User: An exposed tryptophan sits beside the active-site cysteines of bacterial thioredoxin, and I have a helical minibinder designed against that patch.

The target sequence is MTAPIEVDGKTFEKAILQSDKPVMLDFWAPWCGPCKIVAPILDDLATQYSGKVTIAKINTDENSDLAMKYGIQGIPTMIFIKQGQEVDRVVGAGTATTYTSKIESMLENAS

The starting binder is SEELEYWQIVSHLPFGLPPEVREETKKIAALPPGEVMDALERMAENLSDEDIERVIKIIEENTKHIDPKIVEKVRRRLKEAHERAKRRRAQ

Predicted structure:
């Protein structure tokens, strides 16, 4: 059983930017109702993609500088990162199918 | 559902509002979905003209991923609630 990792400004560089795996990064906050709807989906994804994709969460109330860096204008927002670079995002609460489609796109090798 | 879409809309509001209004929108975003629209209308009744305009602008700019008919309905209901409250105070 794997859970999403909690990331803040102290761990962001190593956990996200220097990750050797693709990353799905959830910007959320405790007051955000739709964030609670997607949380169990992220839990399932962290288990499903354990060892293949890093599923991470950033609390925007505690990390406004990181939210600003990624231009977060609403939550939840998922940022999809390969080799430290944003390659896609989903604004608003998505479905499990939307998230797995984006993850599988990241896992495709350059054909 | 409309109720879930109202919830989504309110979760975008804190990102662009002054602190007092921002905190009120966070409280609304924490409510059950069925309570969100009524809470937004009550907030709109108590906002200054300037603050309701900021809220409407954020709704228009930050919710492009949401069904535009629902976004327009929220915008209209908030404007109407605000104007209704202003008329009551003017009497």
């Amino acid at each position: 059983m794997t859970a999403p990792i909690e990331v803040d400004g102290k761990t962001f560089e190593k956990a996200i930017l220097q990750s050797d795996k693709p990353v799905m990064l959830d910007f959320w906050a405790p007051w955000c109702g739709p964030c609670k709807i997607v949380a169990p989906i992220l839990d399932d994804l962290a288990t499903q993609y354990s060892g293949k994709v890093t599923i991470a969460k950033i609390n925007t109330d505690e990390n406004s500088d990181l939210a600003m860096k990624y231009g977060i204008q609403g939550i939840p927002t998922m940022i999809f990162i390969k080799q430290g670079q944003e390659v896609d995002r989903v604004v608003g609460a998505g479905t499990a199918t939307t998230y797995t489609s984006k993850i599988e796109s990241m896992l495709e090798n350059a054909s | 559902s409309e109720e879930l879409e109202y919830w989504q809309i309110v979760s975008h509001l804190p990102f662009g509002l002054p602190p007092e209004v921002r905190e009120e929108t966070k409280k609304i975003a924490a409510l059950p979905p069925g309570e969100v629209m009524d809470a937004l209308e009550r907030m709109a009744e108590n906002l200054s003209d300037e603050d309701i305009e900021r809220v409407i602008k954020i709704i228009e700019e930050n919710t492009k991923h949401i069904d535009p008919k629902i976004v327009e309905k929220v915008r209209r209901r908030l404007k109407e609630a605000h104007e209704r409250a202003k008329r009551r105070r003017a009497q």

How do they meet?

Expert: The target offers that tryptophan, Trp31, a helix bearing Pro34 and Ile37, and loops spanning Ile72 to Ile75 and Gly92 to Ala93, beside Val91. The binder's first two helices make most of the contacts. All structures and outcomes here are model predictions, and experiments could show something different. Each round mutates the baseline, the best design so far.

User: Round one is H12M+N62R. Binder His12 lies against target Gly74, and binder Asn62 hydrogen-bonds to the backbone of target Gln73. What happens?

Expert: This is a predicted gain and becomes the baseline. Met12 also reaches target Val91, while Arg62 keeps the hydrogen bond and leans on Gln73. The longer side chains probably bury more surface, though either could be responsible.

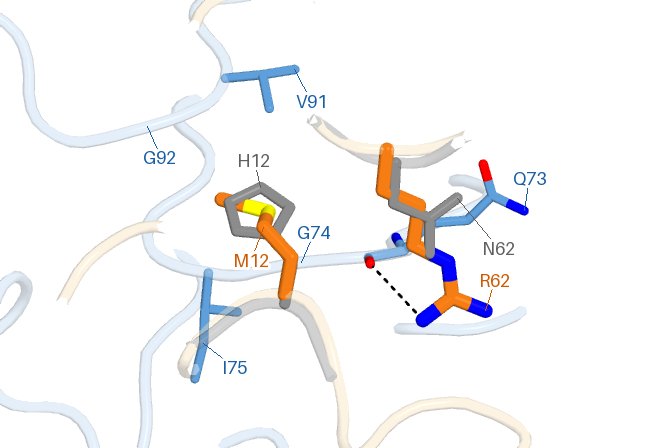
H12M+N62R near target Gln73, Gly74 and Val91, with old side chains gray, new ones orange and target residues blue. The close-ups each come from a single predicted structure, whose polar contacts are dashed; a bond that most other predictions lack is treated as absent in the text.

User: What about Q8R+S11T+R62K+I70V? Binder Gln8 and Ser11 touch target Pro34, Gln8 bonds to Ala93's backbone, Arg62 holds Gln73, and Ile70 has no steady contact.

Expert: A large predicted loss. Thr11 adds contacts with target Trp31 and Ile75, but Arg8 only grazes Val91, Lys62 drops its hydrogen bond, and Met12 leaves Val91. Losing the bonds to the target backbone may outweigh the additions.

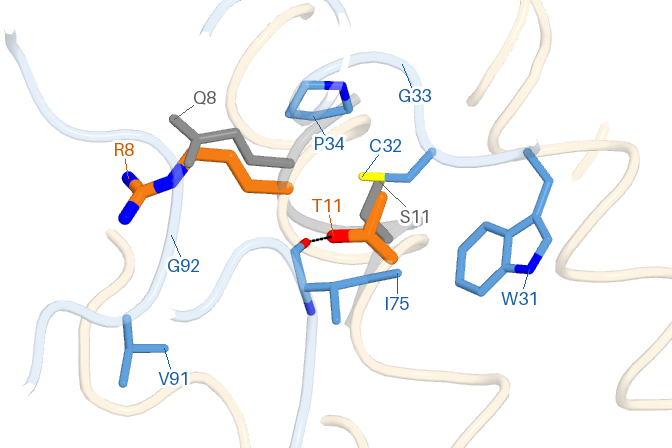
S11T and Q8R near target Trp31, Pro34, Ile75 and Val91.

User: And S11A+P14L, where binder Ser11 rests on target Pro34 and binder Pro14 on Trp31?

Expert: The predicted loss is large. Ala11 forms a backbone bond with target Ile75 and Leu14 spreads onto Gly74 and Ile75, while binder Phe15 loses Trp31 and Ile75. Leucine may be crowding its neighbor out.

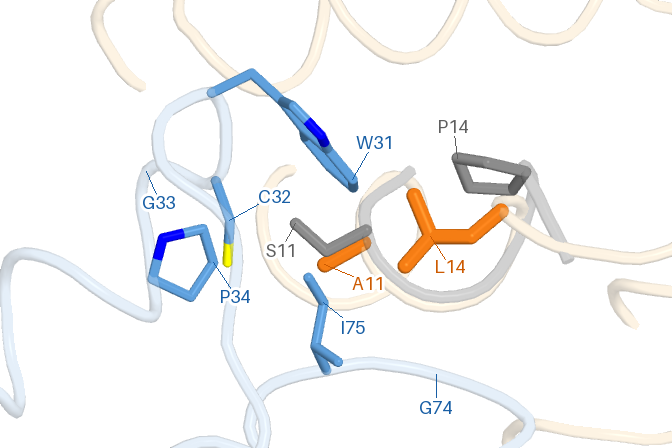
S11A+P14L near target Trp31, Pro34, Gly74 and Ile75.

User: Next is S11I+H65W. Binder Ser11 touches target Pro34, and binder His65 touches Val91.

Expert: That brings a large predicted loss, with no reliable placement of the binder. Both replacements are bulkier and might not fit, but there are no contacts to check.

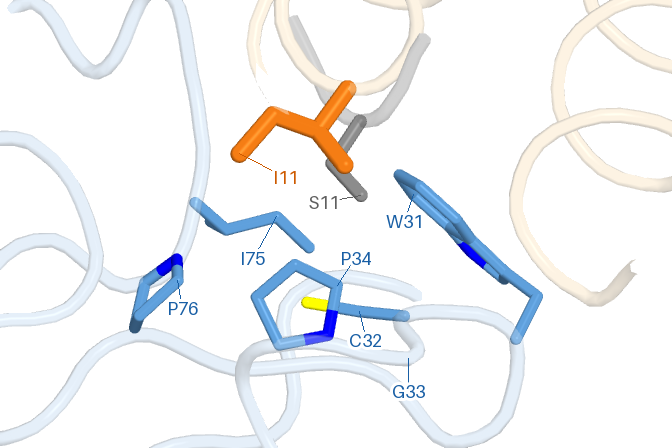
S11I near target Trp31, Pro34 and Ile75.

User: How about A30T+R62M? Binder Ala30 touches target Trp31 and shares a backbone hydrogen bond with it; Arg62 bonds to target Gln73.

Expert: The prediction is a large loss. Thr30 keeps the packing without the bond, Met62 lets go of the target, and Met12 leaves Val91. Methionine's side chain cannot donate arginine's hydrogen bond, which plausibly contributes.

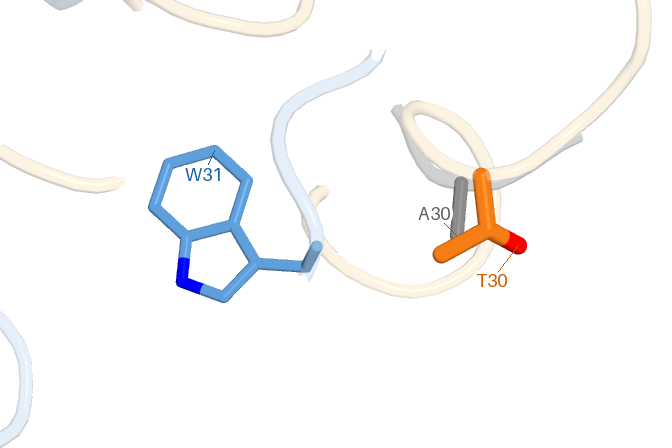
A30T beside target Trp31.

User: Then F15L+A30L. Binder Phe15 nestles among target Trp31, Thr60 and Gln73 to Ile75, and Ala30 sits on Trp31.

Expert: It comes out as a large predicted loss. Leu15 reaches only target Ile72 and Gln73. Leu30 still touches Trp31, but binder positions 8, 29 and 30 lose their bonds to the target backbone. Leucine probably underfills the ring's space.

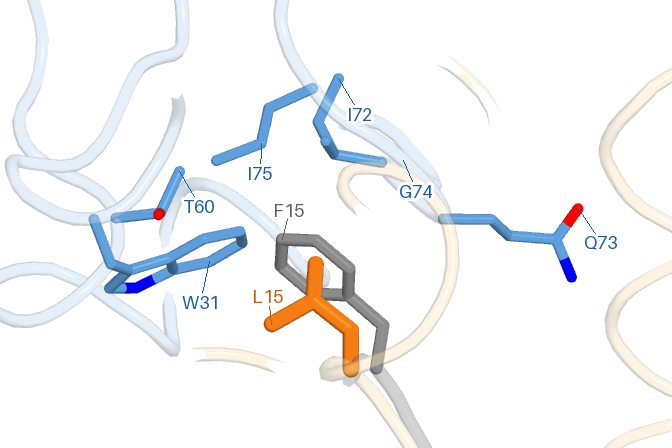
F15L among target Trp31, Thr60 and Ile72 to Ile75.

User: What does L4F+A29G do? Binder Leu4 has no steady contact, while Ala29 touches target Trp31 and makes a backbone bond with Gly33.

Expert: It gives a predicted gain, so both mutations carry forward. Phe4 settles on target Pro34, Gly29 barely brushes the target, and binder Ser11 trades Pro34 for a backbone bond with Ile75. Aromatic rings pack well against proline, and removing a methyl may let the binder reseat; the effects cannot be separated.

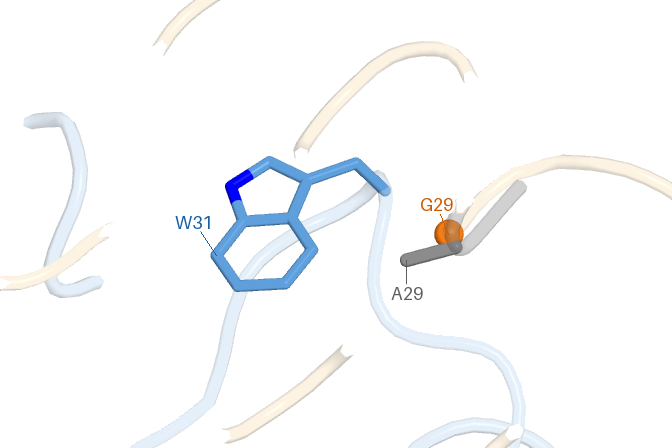
A29G beside target Trp31.

User: Now F15L+R62S. Binder Phe15 contacts target Trp31, Thr60 and Ile72 to Ile75, and Arg62 lies along Gln73.

Expert: A large loss is predicted. Leu15 again keeps only Ile72 and Gln73, and Ser62 hardly reaches Gln73. Binder Phe4 leaves Pro34, and the backbone bonds at binder positions 11 and 30 vanish, suggesting that the phenylalanine at 15 steadies the wider interface.

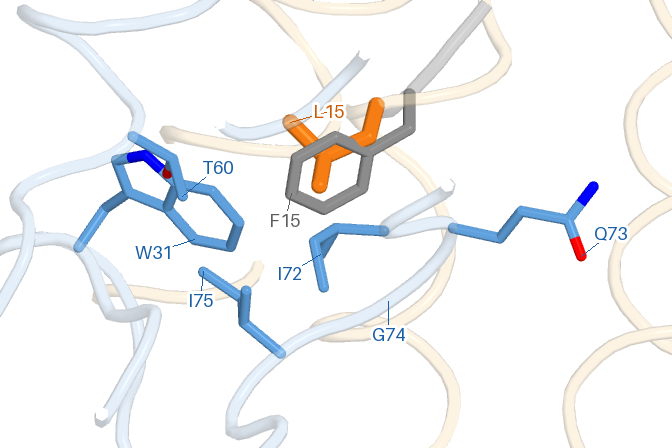
F15L among target Trp31, Thr60 and Ile72 to Ile75.

User: And F4E+S11N? Binder Phe4 covers target Pro34, and Ser11's backbone bonds to Ile75.

Expert: The result is a large predicted loss. Asn11 keeps that bond and touches target Cys32 and Pro34, but Glu4 finds no steady partner. Replacing a ring with a charge beside this nonpolar patch is a plausible cost.

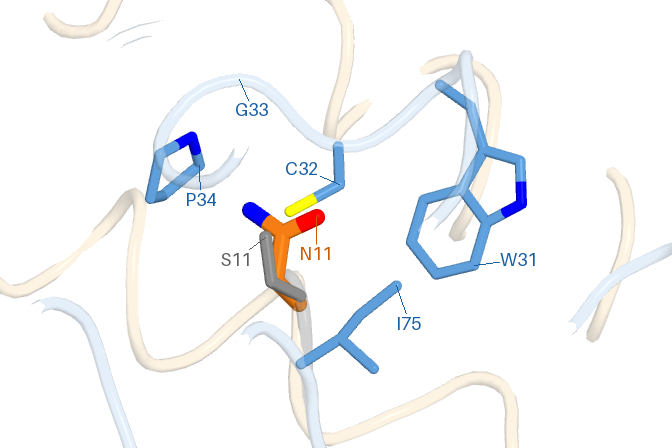
S11N near target Cys32, Pro34 and Ile75.

User: What of F4M+F15Y, with binder Phe4 on target Pro34 and Phe15 between Trp31 and the Ile72 to Ile75 loop?

Expert: Here the predicted loss is large. Met4 only skims target Ile37. Tyr15 hydrogen-bonds to Thr60 and keeps most of the packing, though not Ile72. The new bond may not repay burying a hydroxyl and taking the ring off Pro34.

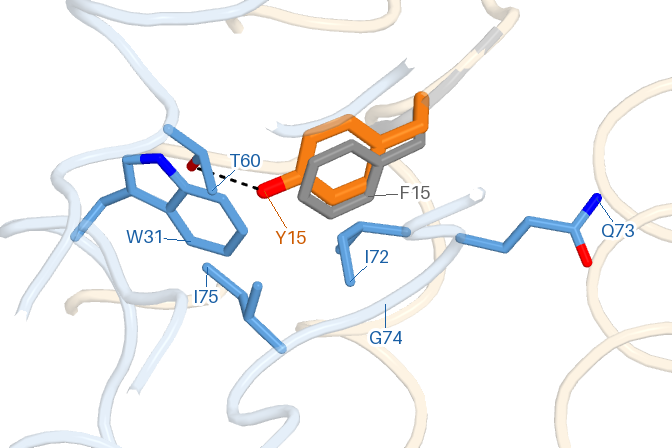
F15Y among target Trp31, Thr60 and Ile72 to Ile75.

User: Consider Q8V+S11E+M12L+G29Q. Binder Gln8 contacts target Pro34 and Ala93, Ser11 bonds to Ile75, Met12 touches Gly74 and Val91, and Gly29 grazes Trp31 and Gly33.

Expert: They produce a large predicted loss and no dependable bound arrangement. Valine cannot make glutamine's side-chain bond, and Glu11 might bury a charge, but the cause stays unresolved.

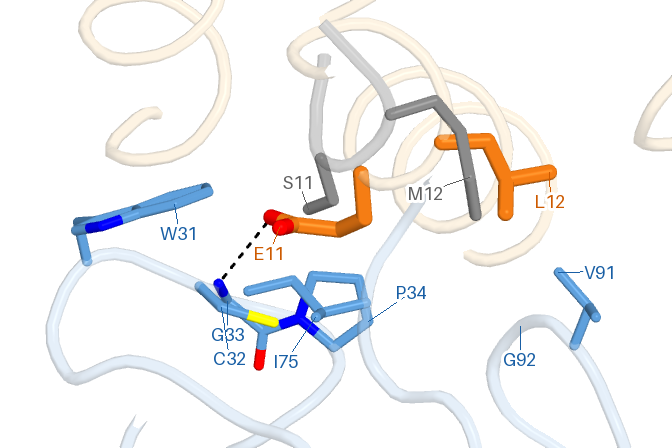
S11E and M12L near target Pro34, Ile75 and Val91.

User: How does M12I+A30V fare? Binder Met12 spans target Gly74 and Val91, and Ala30 packs and bonds with Trp31.

Expert: The prediction is essentially unchanged, so the baseline stays. Ile12 keeps only Gly74, Val30 touches Trp31 without the bond, and binder Ser11 now packs against Ile75. Neither lost contact seems essential, so their disappearance in earlier rounds may have mattered little.

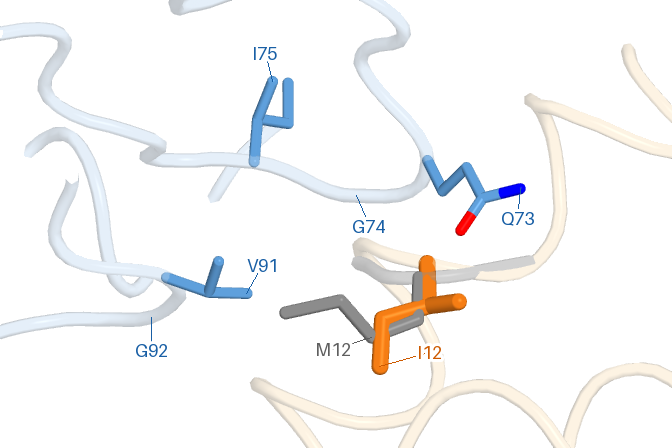
M12I near target Gly74 and Val91.

User: Next, M12R+P14K+G29L+A30L. Binder Met12 touches target Gly74 and Val91, Pro14 and Ala30 rest on Trp31, and Gly29 just brushes it.

Expert: This set is a large predicted loss, leaving the binder's placement uncertain. Positive charges at largely nonpolar contacts could be responsible, as could crowding around Trp31.

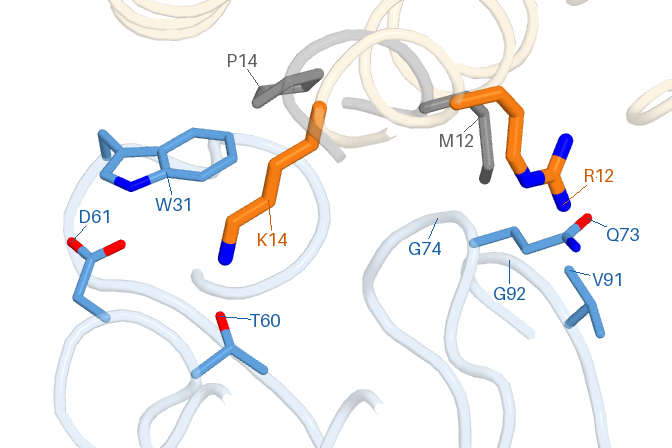
M12R and P14K near target Trp31, Gly74 and Val91.

User: And S11M+P14Y+K26Y+A30V? Binder Ser11 bonds to target Ile75, the others touch Trp31, and Lys26 also forms a salt bridge with Asp61.

Expert: Together they give a large predicted loss. All the new residues touch Trp31, and Met11 also meets Cys32, Pro34 and Ile75. However, the salt bridge and the bonds at 11 and 30 disappear, and binder Phe15 loses Trp31. Added bulk seems a poor substitute.

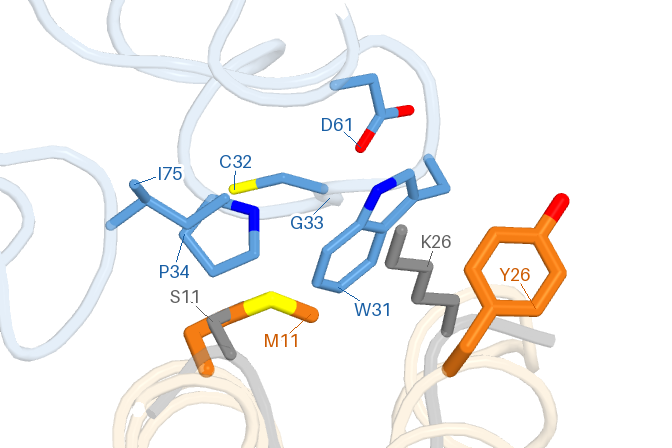
S11M and K26Y near target Trp31, Pro34, Asp61 and Ile75.

User: What about P14W+F15Q+A30Y+H65M? Binder Pro14 and Ala30 touch target Trp31, Phe15 fills the hollow beside it, and His65 touches Val91.

Expert: The predictions show a large loss. Trp14 takes over Phe15's partners and bonds to Gln73's backbone, while Gln15 is left skimming Ile72 and Gln73. Tyr30 touches target Pro30 and Trp31, and Met65 keeps Val91. A ring arriving from position 14 may not replace the original, though the contacts don't show why.

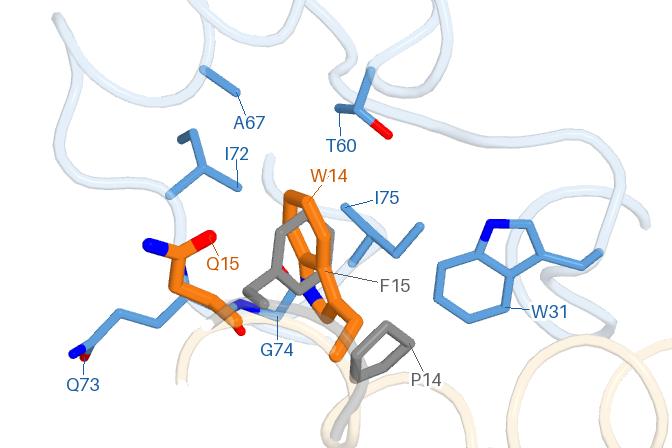
P14W and F15Q near target Trp31, Thr60 and Ile72 to Ile75.

User: Then F4L+Q8R+K26H+R62M. Binder Phe4 and Gln8 touch target Pro34, Gln8 bonds to Ala93, Lys26 contacts Trp31 and Asp61, and Arg62 lies on Gln73.

Expert: A large predicted loss follows, with no trustworthy structure of the complex. Disturbing several anchors at once probably explains it.

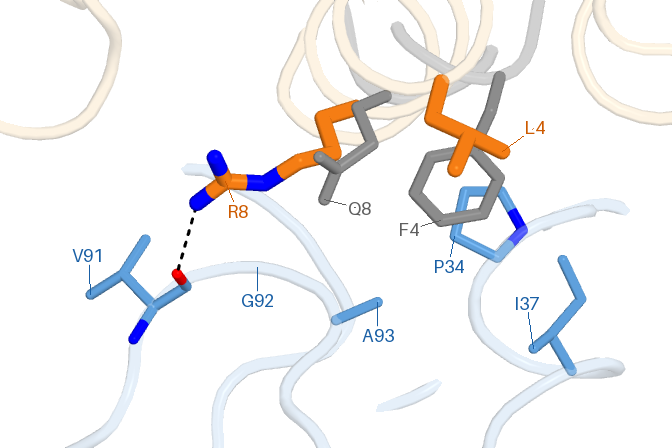
Q8R and F4L near target Pro34, Ile37 and Ala93.

User: And V21L+A30W+R42K+I66V? Of these binder residues, only Ala30 steadily contacts the target, through packing and a backbone bond with Trp31.

Expert: That is a predicted gain, and the baseline takes it up. Trp30 gives up the bond but covers target Pro30 and Trp31, and binder His65 adds Gly92. The broad ring plausibly buries more surface, although the other mutations, still out of contact, could contribute.

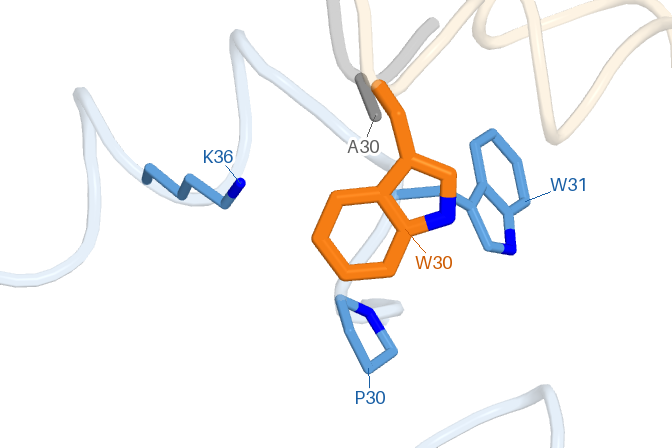
A30W near target Pro30, Trp31 and Lys36.

User: Which design is best overall?

Expert: This last one, a large predicted gain over the start, with a confidently modelled interface. It carries L4F+H12M+V21L+A29G+A30W+R42K+N62R+I66V.

Its sequence is SEEFEYWQIVSMLPFGLPPELREETKKIGWLPPGEVMDALEKMAENLSDEDIERVIKIIEERTKHVDPKIVEKVRRRLKEAHERAKRRRAQ

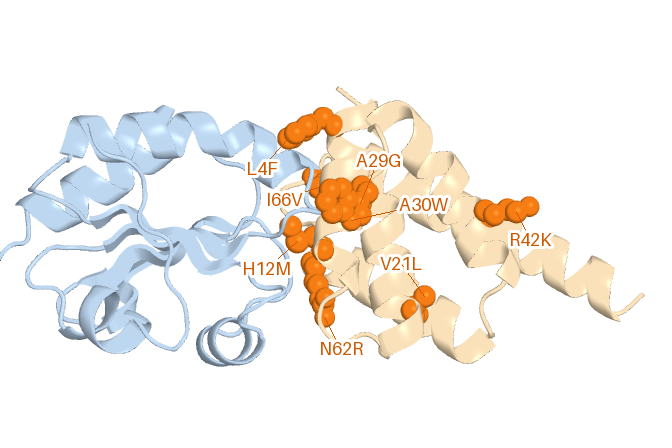
The final complex, with the target pale blue, the binder pale orange and side chains differing from the start as orange spheres.

User: So what does this target want from a binder?

Expert: The predictions favor nonpolar rings around target Trp31: binder Phe15 between it and the Ile72 to Ile75 loop, compact Pro14 alongside, and Trp30 extending to target Pro30. Binder Phe4 and Trp7 cover target Pro34 and Ile37. Position 12 suits a nonpolar side chain such as methionine, glycine works at 29, and His65 meets target Val91 and Gly92.

They also favor specific polar partners: binder Gln8, Ser11 and Arg62 for the backbones of target Ala93, Ile75 and Gln73, and Lys26 for Asp61.

Avoid trading those partners for bulk, replacing Phe15, enlarging Pro14 or putting charges on the nonpolar patch. Every replacement of Ser11 also accompanies a predicted loss. Since mutations always come in groups, each single-position preference remains an inference.